Interviewer: What are the two sequences?

Designer: The target is a DUF4258 domain-containing protein from Paracoccus, possibly a single domain of it: MKIVFDQDRPIVDAAEIAALLELDVSGFQDLMHSGKIRSIVERGEGEDEGKVRLTFQSPQWRVRLTCAPDGEVLTVTRAACSFP

The starting binder is a nanobody, numbered sequentially rather than by an antibody scheme: QVQLVETGGGLVQPGGSLRLSCAASGFTFSKYDMGWARQVPGKGLEWVSYINNQGLIIYQDSVKGRFTISRDNAKSTVYLQMNSLKPEDTAVYYCATMGYEDDDDGVPGSWGQGTQVTVSS

Predicted structure:
Amino acid sequence: MKIVFDQDRPIVDAAEIAALLELDVSGFQDLMHSGKIRSIVERGEGEDEGKVRLTFQSPQWRVRLTCAPDGEVLTVTRAACSFP
Amino acid sequence: QVQLVETGGGLVQPGGSLRLSCAASGFTFSKYDMGWARQVPGKGLEWVSYINNQGLIIYQDSVKGRFTISRDNAKSTVYLQMNSLKPEDTAVYYCATMGYEDDDDGVPGSWGQGTQVTVSS
């Protein structure tokens, strides 16, 4: 998986993120529109300079992708949300 | 009161370009995620593009490579650059902000009035 950057702006593919969250694309879009998916961009510093971490939080899952400066995804982690 | 005002629509030939603008007011623009949706004649509303408050971007597959979303927090404005337009892009385009249930500001998800884009020879 590779993240495209346009002037330091990460561009992600909806279908790939939806799959990680166990959603189809229309379900992902509905939750994004209703504000039930939060997205966060974090830029690395020091030893991690140039790396970018993307977090997607849905009602069921939190997914984090760590990307190299060229957009290569180095790690993907997924954790269930703590609320039953 | 939240206001979203879209401009830049019009009639254009296939292959042409348009740039849509959405001026926002009534909320702290830099804190909110924004997007564009469109109402295609005879069909439901469909999502086009999304940009979060930190610049993360997502596009619908049918517009990838042709449309570019951007935002200018200093001007409280979101843009949609539409290139290589096709007749199937004909729709009313709406600017939107995302509502978050646990946001202390209490800003609900909101839509503008829309701007018509017509792609026809």
């Amino acid at each position: 998986m590779k993240i495209v950057f346009d002037q330091d702006r990460p561009i992600v593919d909806a279908a790939e993120i939806a799959a990680l969250l166990e959603l189809d694309v229309s379900g992902f879009q509905d939750l994004m529109h209703s504000g039930k998916i939060r997205s966060i961009v974090e830029r690395g510093e020091g030893e991690d300079e140039g790396k970018v971490r993307l977090t997607f939080q849905s009602p069921q899952w939190r997914v984090r992708l760590t990307c190299a400066p060229d957009g290569e995804v180095l790690t993907v982690t997924r954790a269930a949300c703590s609320f039953p | 009161q939240v206001q979203l005002v879209e401009t830049g629509g019009g009639l254009v030939q296939p292959g042409g370009s348009l740039r849509l603008s959405c001026a926002a007011s009534g909320f702290t623009f830099s804190k909110y995620d924004m997007g564009w949706a469109r109402q295609v004649p005879g069909k439901g509303l469909e999502w086009v593009s999304y940009i979060n408050n930190q610049g993360l971007i997502i596009y619908q597959d049918s517009v990838k490579g042709r449309f570019t979303i951007s935002r200018d927090n200093a001007k409280s404005t979101v843009y949609l650059q539409m290139n290589s337009l096709k007749p199937e892009d004909t729709a009313v385009y709406y600017c939107a902000t995302m509502g978050y249930e646990d946001d202390d500001d209490g800003v609900p998800g909101s839509w503008g009035q829309g701007t018509q884009v017509t792609v026809s020879s």

Interviewer: Where does the nanobody sit?

Designer: It covers the target's strand residues R9 to I11 and R38 to V41, the neighbouring loops, and helical residues including A14, F28, Q29, M32 and H33. Its CDR2 lies against the strands, while framework residues and CDR3 meet the helical side and the loop around target K36. All structures and binding effects here are computed predictions, not experimental measurements. Each mutant is compared with the template, meaning the best design so far.

Interviewer: What happens with G55P, in the binder's CDR2?

Designer: Predicted binding is much weaker. The glycine only grazes target R9 and P10, yet with proline the complex has no reliable placement. Proline restricts the backbone and removes its amide hydrogen, which may distort this turn.

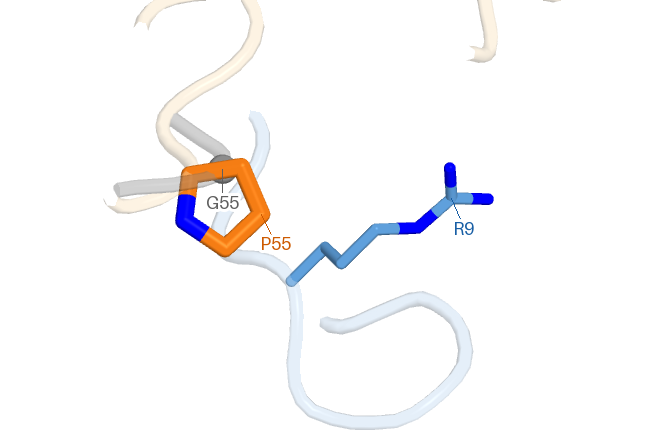
G55P is shown near target R9, with the old side chain gray, the new one orange and target residues blue, as in all the close-ups. Only one of the repeated predictions is pictured each time, with dashes for its possible hydrogen bonds; only those that persist from model to model count as bonds in the text.

Interviewer: And D102L, in CDR3?

Designer: It leaves predicted binding essentially unchanged. The aspartate forms a salt bridge with target R38, whereas leucine makes no lasting contact. That charge pair seems dispensable, perhaps because water competes for it. The template stays.

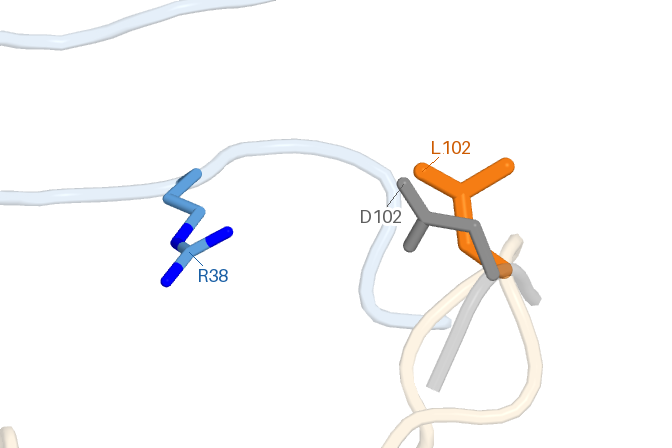
D102L is shown with target R38.

Interviewer: Back in CDR2, what does I58R do?

Designer: This mutant is predicted to bind far more weakly. Isoleucine rests against target V12, A14 and F28, a nonpolar patch, and with arginine no dependable binding arrangement emerges. Burying a long, charged side chain there is probably costly.

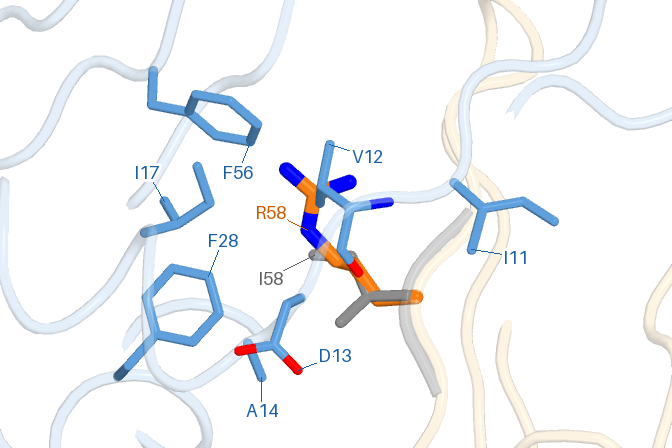
I58R is overlaid on the template's pose, among target residues including V12, A14 and F28.

Interviewer: How about I57T, next door?

Designer: Predicted binding weakens. The isoleucine's backbone hydrogen-bonds to the backbone of target P10 and V12, while its side chain lies against R9 and I11. Threonine keeps the backbone pairing and adds a hydrogen bond to the P10 backbone, but loses the side-chain packing. The new bond apparently does not repay that loss.

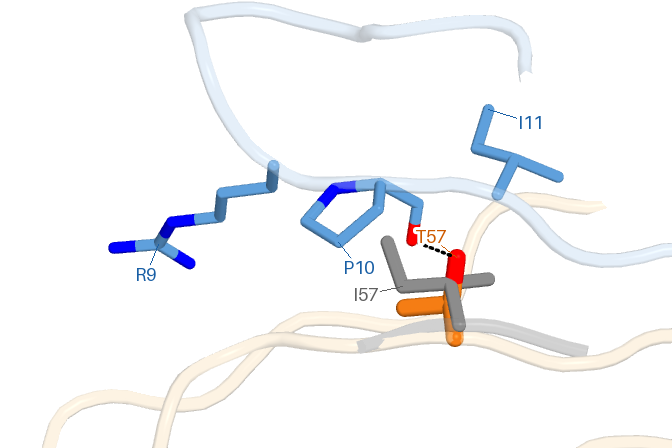
I57T is shown with target R9, P10 and I11.

Interviewer: What about I58Q?

Designer: Binding is much weaker in the prediction. The isoleucine's contacts with target V12, A14 and F28 give way to a complex that cannot be placed with confidence. Glutamine is uncharged, so polarity alone may be enough to upset this patch.

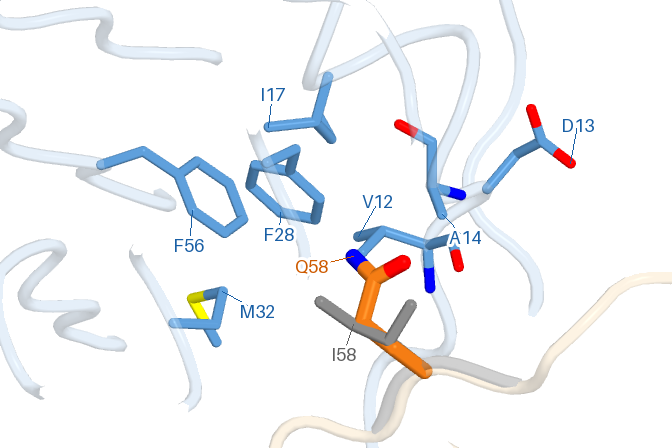
I58Q is overlaid on the template's pose, with target residues including V12, A14, F28 and M32.

Interviewer: Suppose G55L and L56V come together?

Designer: The pair makes predicted binding far weaker, with no trustworthy pose. Binder G55 has little contact, but L56 nestles among target P10, V12, V41, L54 and F56. Valine may be too short to fill that hydrophobic pocket, though the effects of the two substitutions cannot be separated.

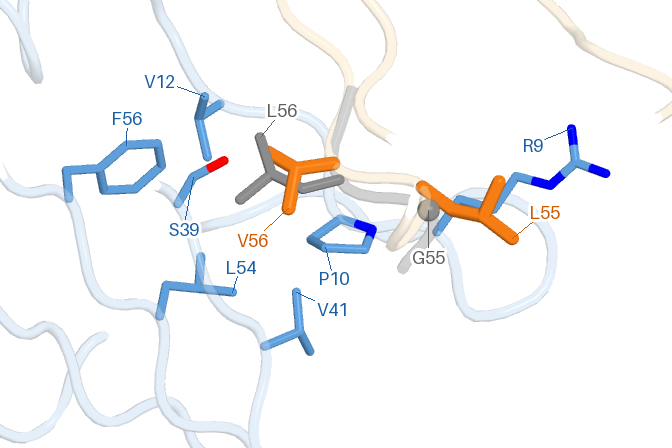
G55L and L56V are shown with target residues including R9, P10, V12, V41, L54 and F56.

Interviewer: And D102G with G109V, both in CDR3?

Designer: Predicted binding is stronger, and this mutant becomes the template. Position 102 gives up its salt bridge to target R38, while the new valine reaches target S34, where glycine had no stable contact.

The framework shifts too. Binder L45 gains a backbone hydrogen bond to target Q29 and contact with H33, and binder W47 meets target F28. Meanwhile binder I58 loses target V12 and F28, and binder M98 loses target H33. The nanobody may be settling closer to the helix, but neither substitution can take the credit alone.

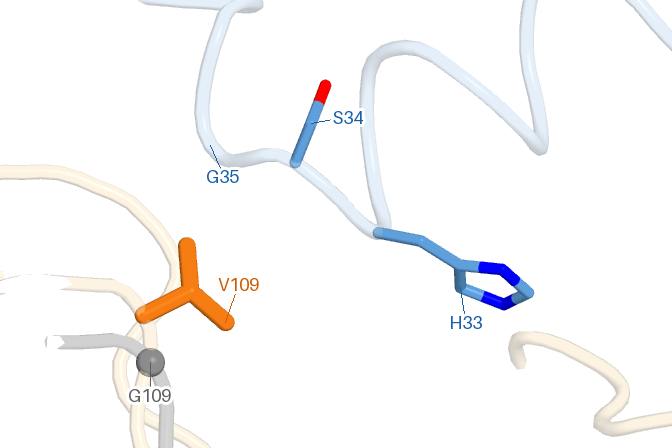
G109V is shown with target H33, S34 and G35.

Interviewer: What does G55Y do on that template?

Designer: There is no appreciable change in predicted binding, so glycine stays. Tyrosine lies against target R9, which glycine only brushes. The position can evidently hold a large side chain, suggesting that proline's problem is its backbone constraint.

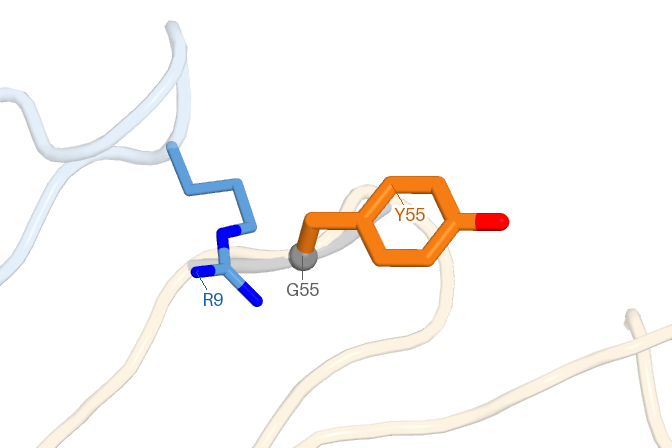
G55Y is shown with target R9.

Interviewer: And L56I?

Designer: The prediction is much weaker binding. Isoleucine touches the same target residues as leucine: P10, V12, S39, V41, L54 and F56. Elsewhere, binder Q54, I57 and I58 gain contacts, but binder L45 and W47 lose their backbone hydrogen bonds to target Q29, and W47 loses target F28.

The pocket contacts alone do not explain the drop. Isoleucine, like valine, branches close to the backbone, and that shape may seat the whole nanobody differently.

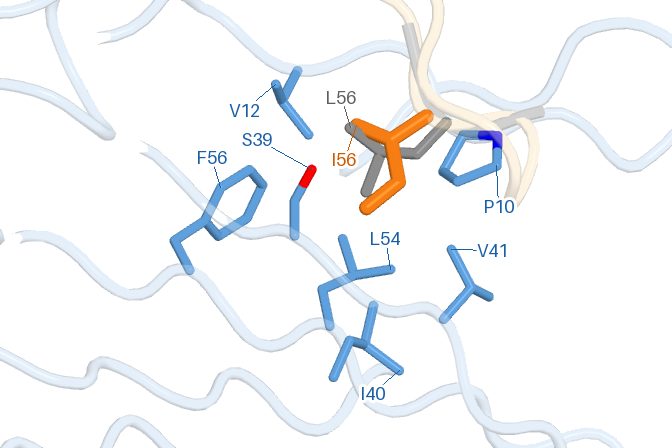
L56I is shown among target residues including P10, V12, S39, V41, L54 and F56.

Interviewer: What comes of L56G together with I57K?

Designer: Predicted binding is again far weaker, and no reliable arrangement is found. Glycine removes the side chain that fills the pocket, while lysine puts a positive charge where isoleucine meets target I11, near R9. Either substitution could be responsible, or both.

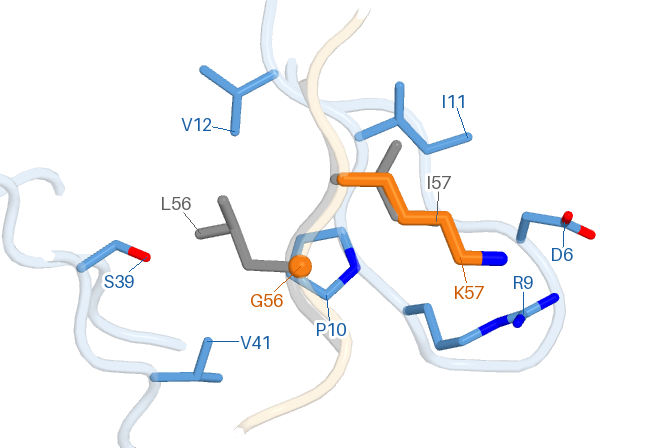
L56G and I57K are overlaid on the template's pose, with target residues including R9, P10, I11, V12 and V41.

Interviewer: Turning to CDR3, how does Y100G fare?

Designer: About level with the template in predicted binding. By now the tyrosine only skims target R38, and glycine has no persistent contact. Binder L45 also loses its backbone hydrogen bond to target Q29. The ring seems to contribute little.

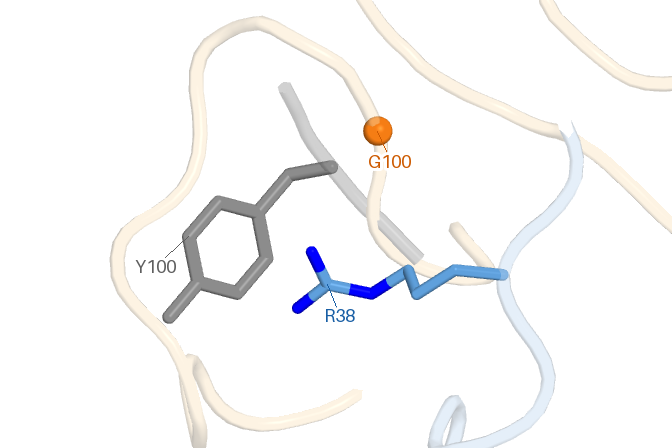
Y100G is shown with target R38.

Interviewer: And Y100R?

Designer: Predicted binding holds steady here too. A backbone hydrogen bond with target R38 replaces the tyrosine's glancing contact, while binder W47 loses its backbone bond to target Q29. Position 100 looks permissive, and the template keeps tyrosine.

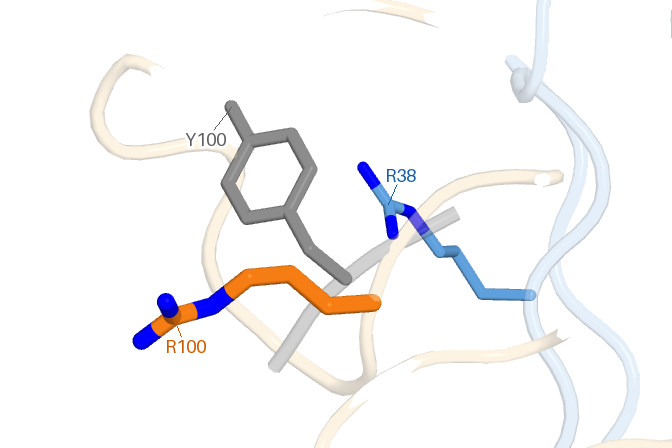
Y100R is shown with target R38.

Interviewer: What about Q54R, in CDR2?

Designer: It makes little difference to predicted binding and is not kept. Glutamine lies against target V41 and hydrogen-bonds to its backbone, whereas arginine hardly reaches it. Binder W111 gains contact with target H33. Either that compensates, or the glutamine's bond is worth little.

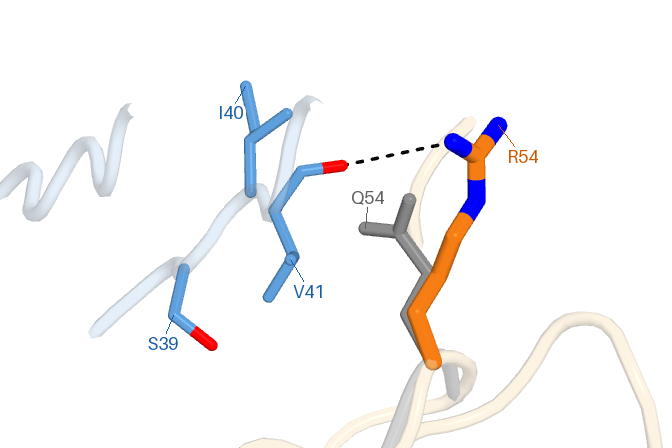
Q54R is shown with target S39, I40 and V41.

Interviewer: How does I58L compare?

Designer: Stronger binding is predicted, making this the new template. The isoleucine at this stage contacts only target A14, while leucine reaches both A14 and V12. Binder W111 also picks up target H33. Leucine is just as nonpolar but branches farther out, which probably fits the patch better.

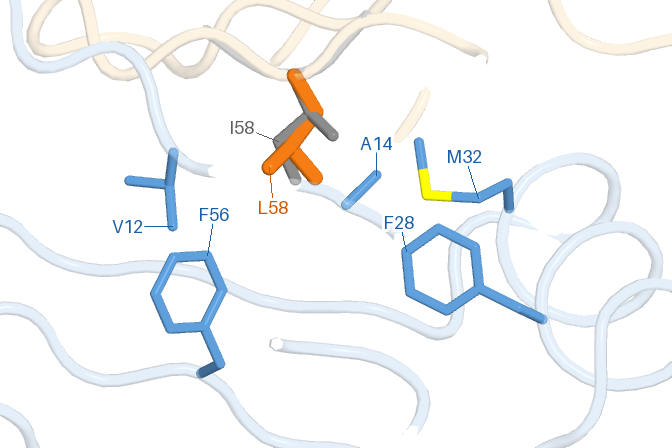
I58L is shown with target V12, A14, F28, M32 and F56.

Interviewer: And L58W from there?

Designer: Predicted binding becomes much weaker. Tryptophan keeps leucine's contacts with target V12 and A14 and extends to F28 and Q29. However, binder L45 loses its hold on target Q29 and H33, and binder W47 loses target A14, despite new contacts for W47 and Y100. The bulky ring likely wedges the framework out of position, so touching more of the target need not help.

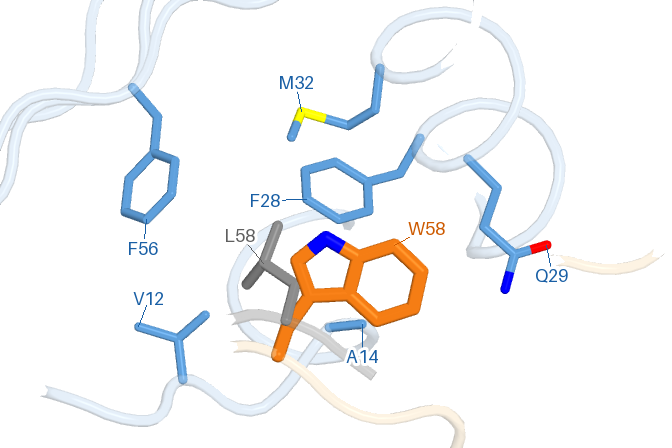
L58W is shown with target V12, A14, F28, Q29, M32 and F56.

Interviewer: What does D33F do, in the binder's CDR1?

Designer: It gives stronger predicted binding and joins the template. Aspartate makes only faint contact with target S39, while phenylalanine lies against target R38. Binder Y50 also gains a hydrogen bond to the backbone of target I37. An aromatic ring can pair well with arginine, and removing a poorly partnered charge from the interface may help too.

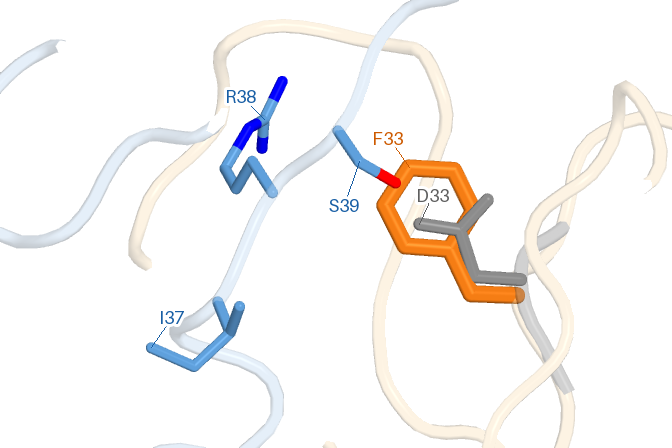
D33F is shown with target I37, R38 and S39.

Interviewer: And Y50G, in CDR2?

Designer: Binding is predicted to be weaker, so tyrosine stays. It rests on target M32 and hydrogen-bonds to S39 and the I37 backbone, and glycine does none of this. Binder F33 trades target R38 for M32, as if sliding into the gap. Binder A37 and W47 gain contact with target H33, but binder L45 loses its bond to Q29 and L56 loses S39. Tyrosine probably suits this spot by offering both a ring and a hydroxyl.

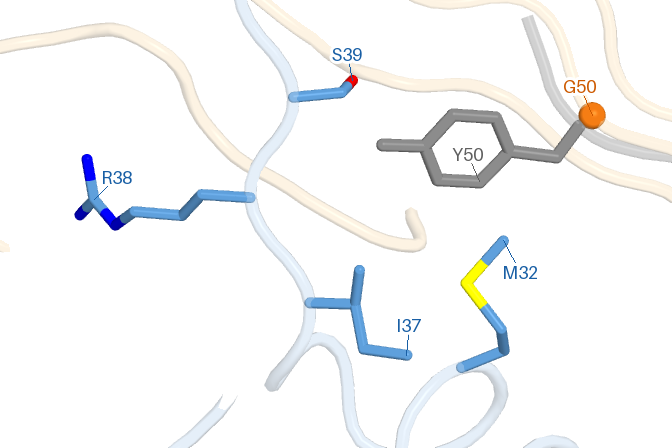
Y50G is shown with target M32, I37, R38 and S39.

Interviewer: What about D104G, in CDR3?

Designer: Predicted binding is much the same, and the template stands. The aspartate has no consistent target contact, and glycine only brushes target R38, so this side chain appears to matter little.

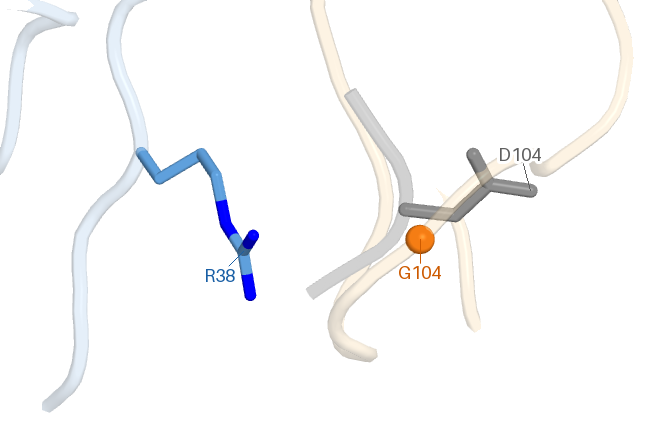
D104G is shown with target R38.

Interviewer: Which design comes out best overall?

Designer: The one carrying D33F, I58L, D102G and G109V. Its predicted binding is much stronger than the starting nanobody's, and its interface is modelled with confidence. Its sequence is: QVQLVETGGGLVQPGGSLRLSCAASGFTFSKYFMGWARQVPGKGLEWVSYINNQGLILYQDSVKGRFTISRDNAKSTVYLQMNSLKPEDTAVYYCATMGYEGDDDGVPVSWGQGTQVTVSS

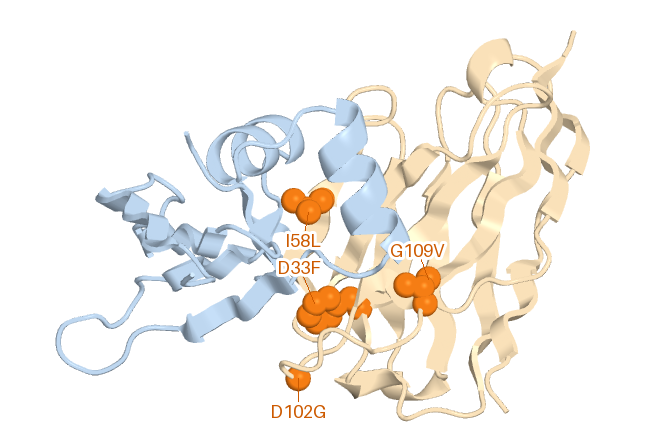
The whole final complex is shown with the target pale blue, the binder pale orange and the side chains that differ from the start as orange spheres.

Interviewer: So what does this target want from a binder?

Designer: The predictions favor a closely fitted, nonpolar CDR2. That means leucine at binder position 56 for the pocket around target V12, V41, L54 and F56, and leucine at 58 against target V12, A14 and F56. Isoleucine at 57 covers target I11 while its backbone pairs with the target's. Beside these, they favor binder Y50 spanning target M32, I37 and S39, and an aromatic ring at binder position 33 against target R38.

Framework L45 and W47 hold the helix around target Q29 and H33, though neither is varied here. In CDR3, G102 and V109 are favored as a pair. Binder positions 54, 100 and 104 look tolerant, and the salt bridge from 102 seems optional, although binder D103 pairs with target R38 in the final model.

The predictions argue against proline at 55, isoleucine at 56, threonine at 57, polar or very bulky side chains at 58, and glycine at 50. Shrinking position 56 also looks risky, though that evidence comes only from paired substitutions.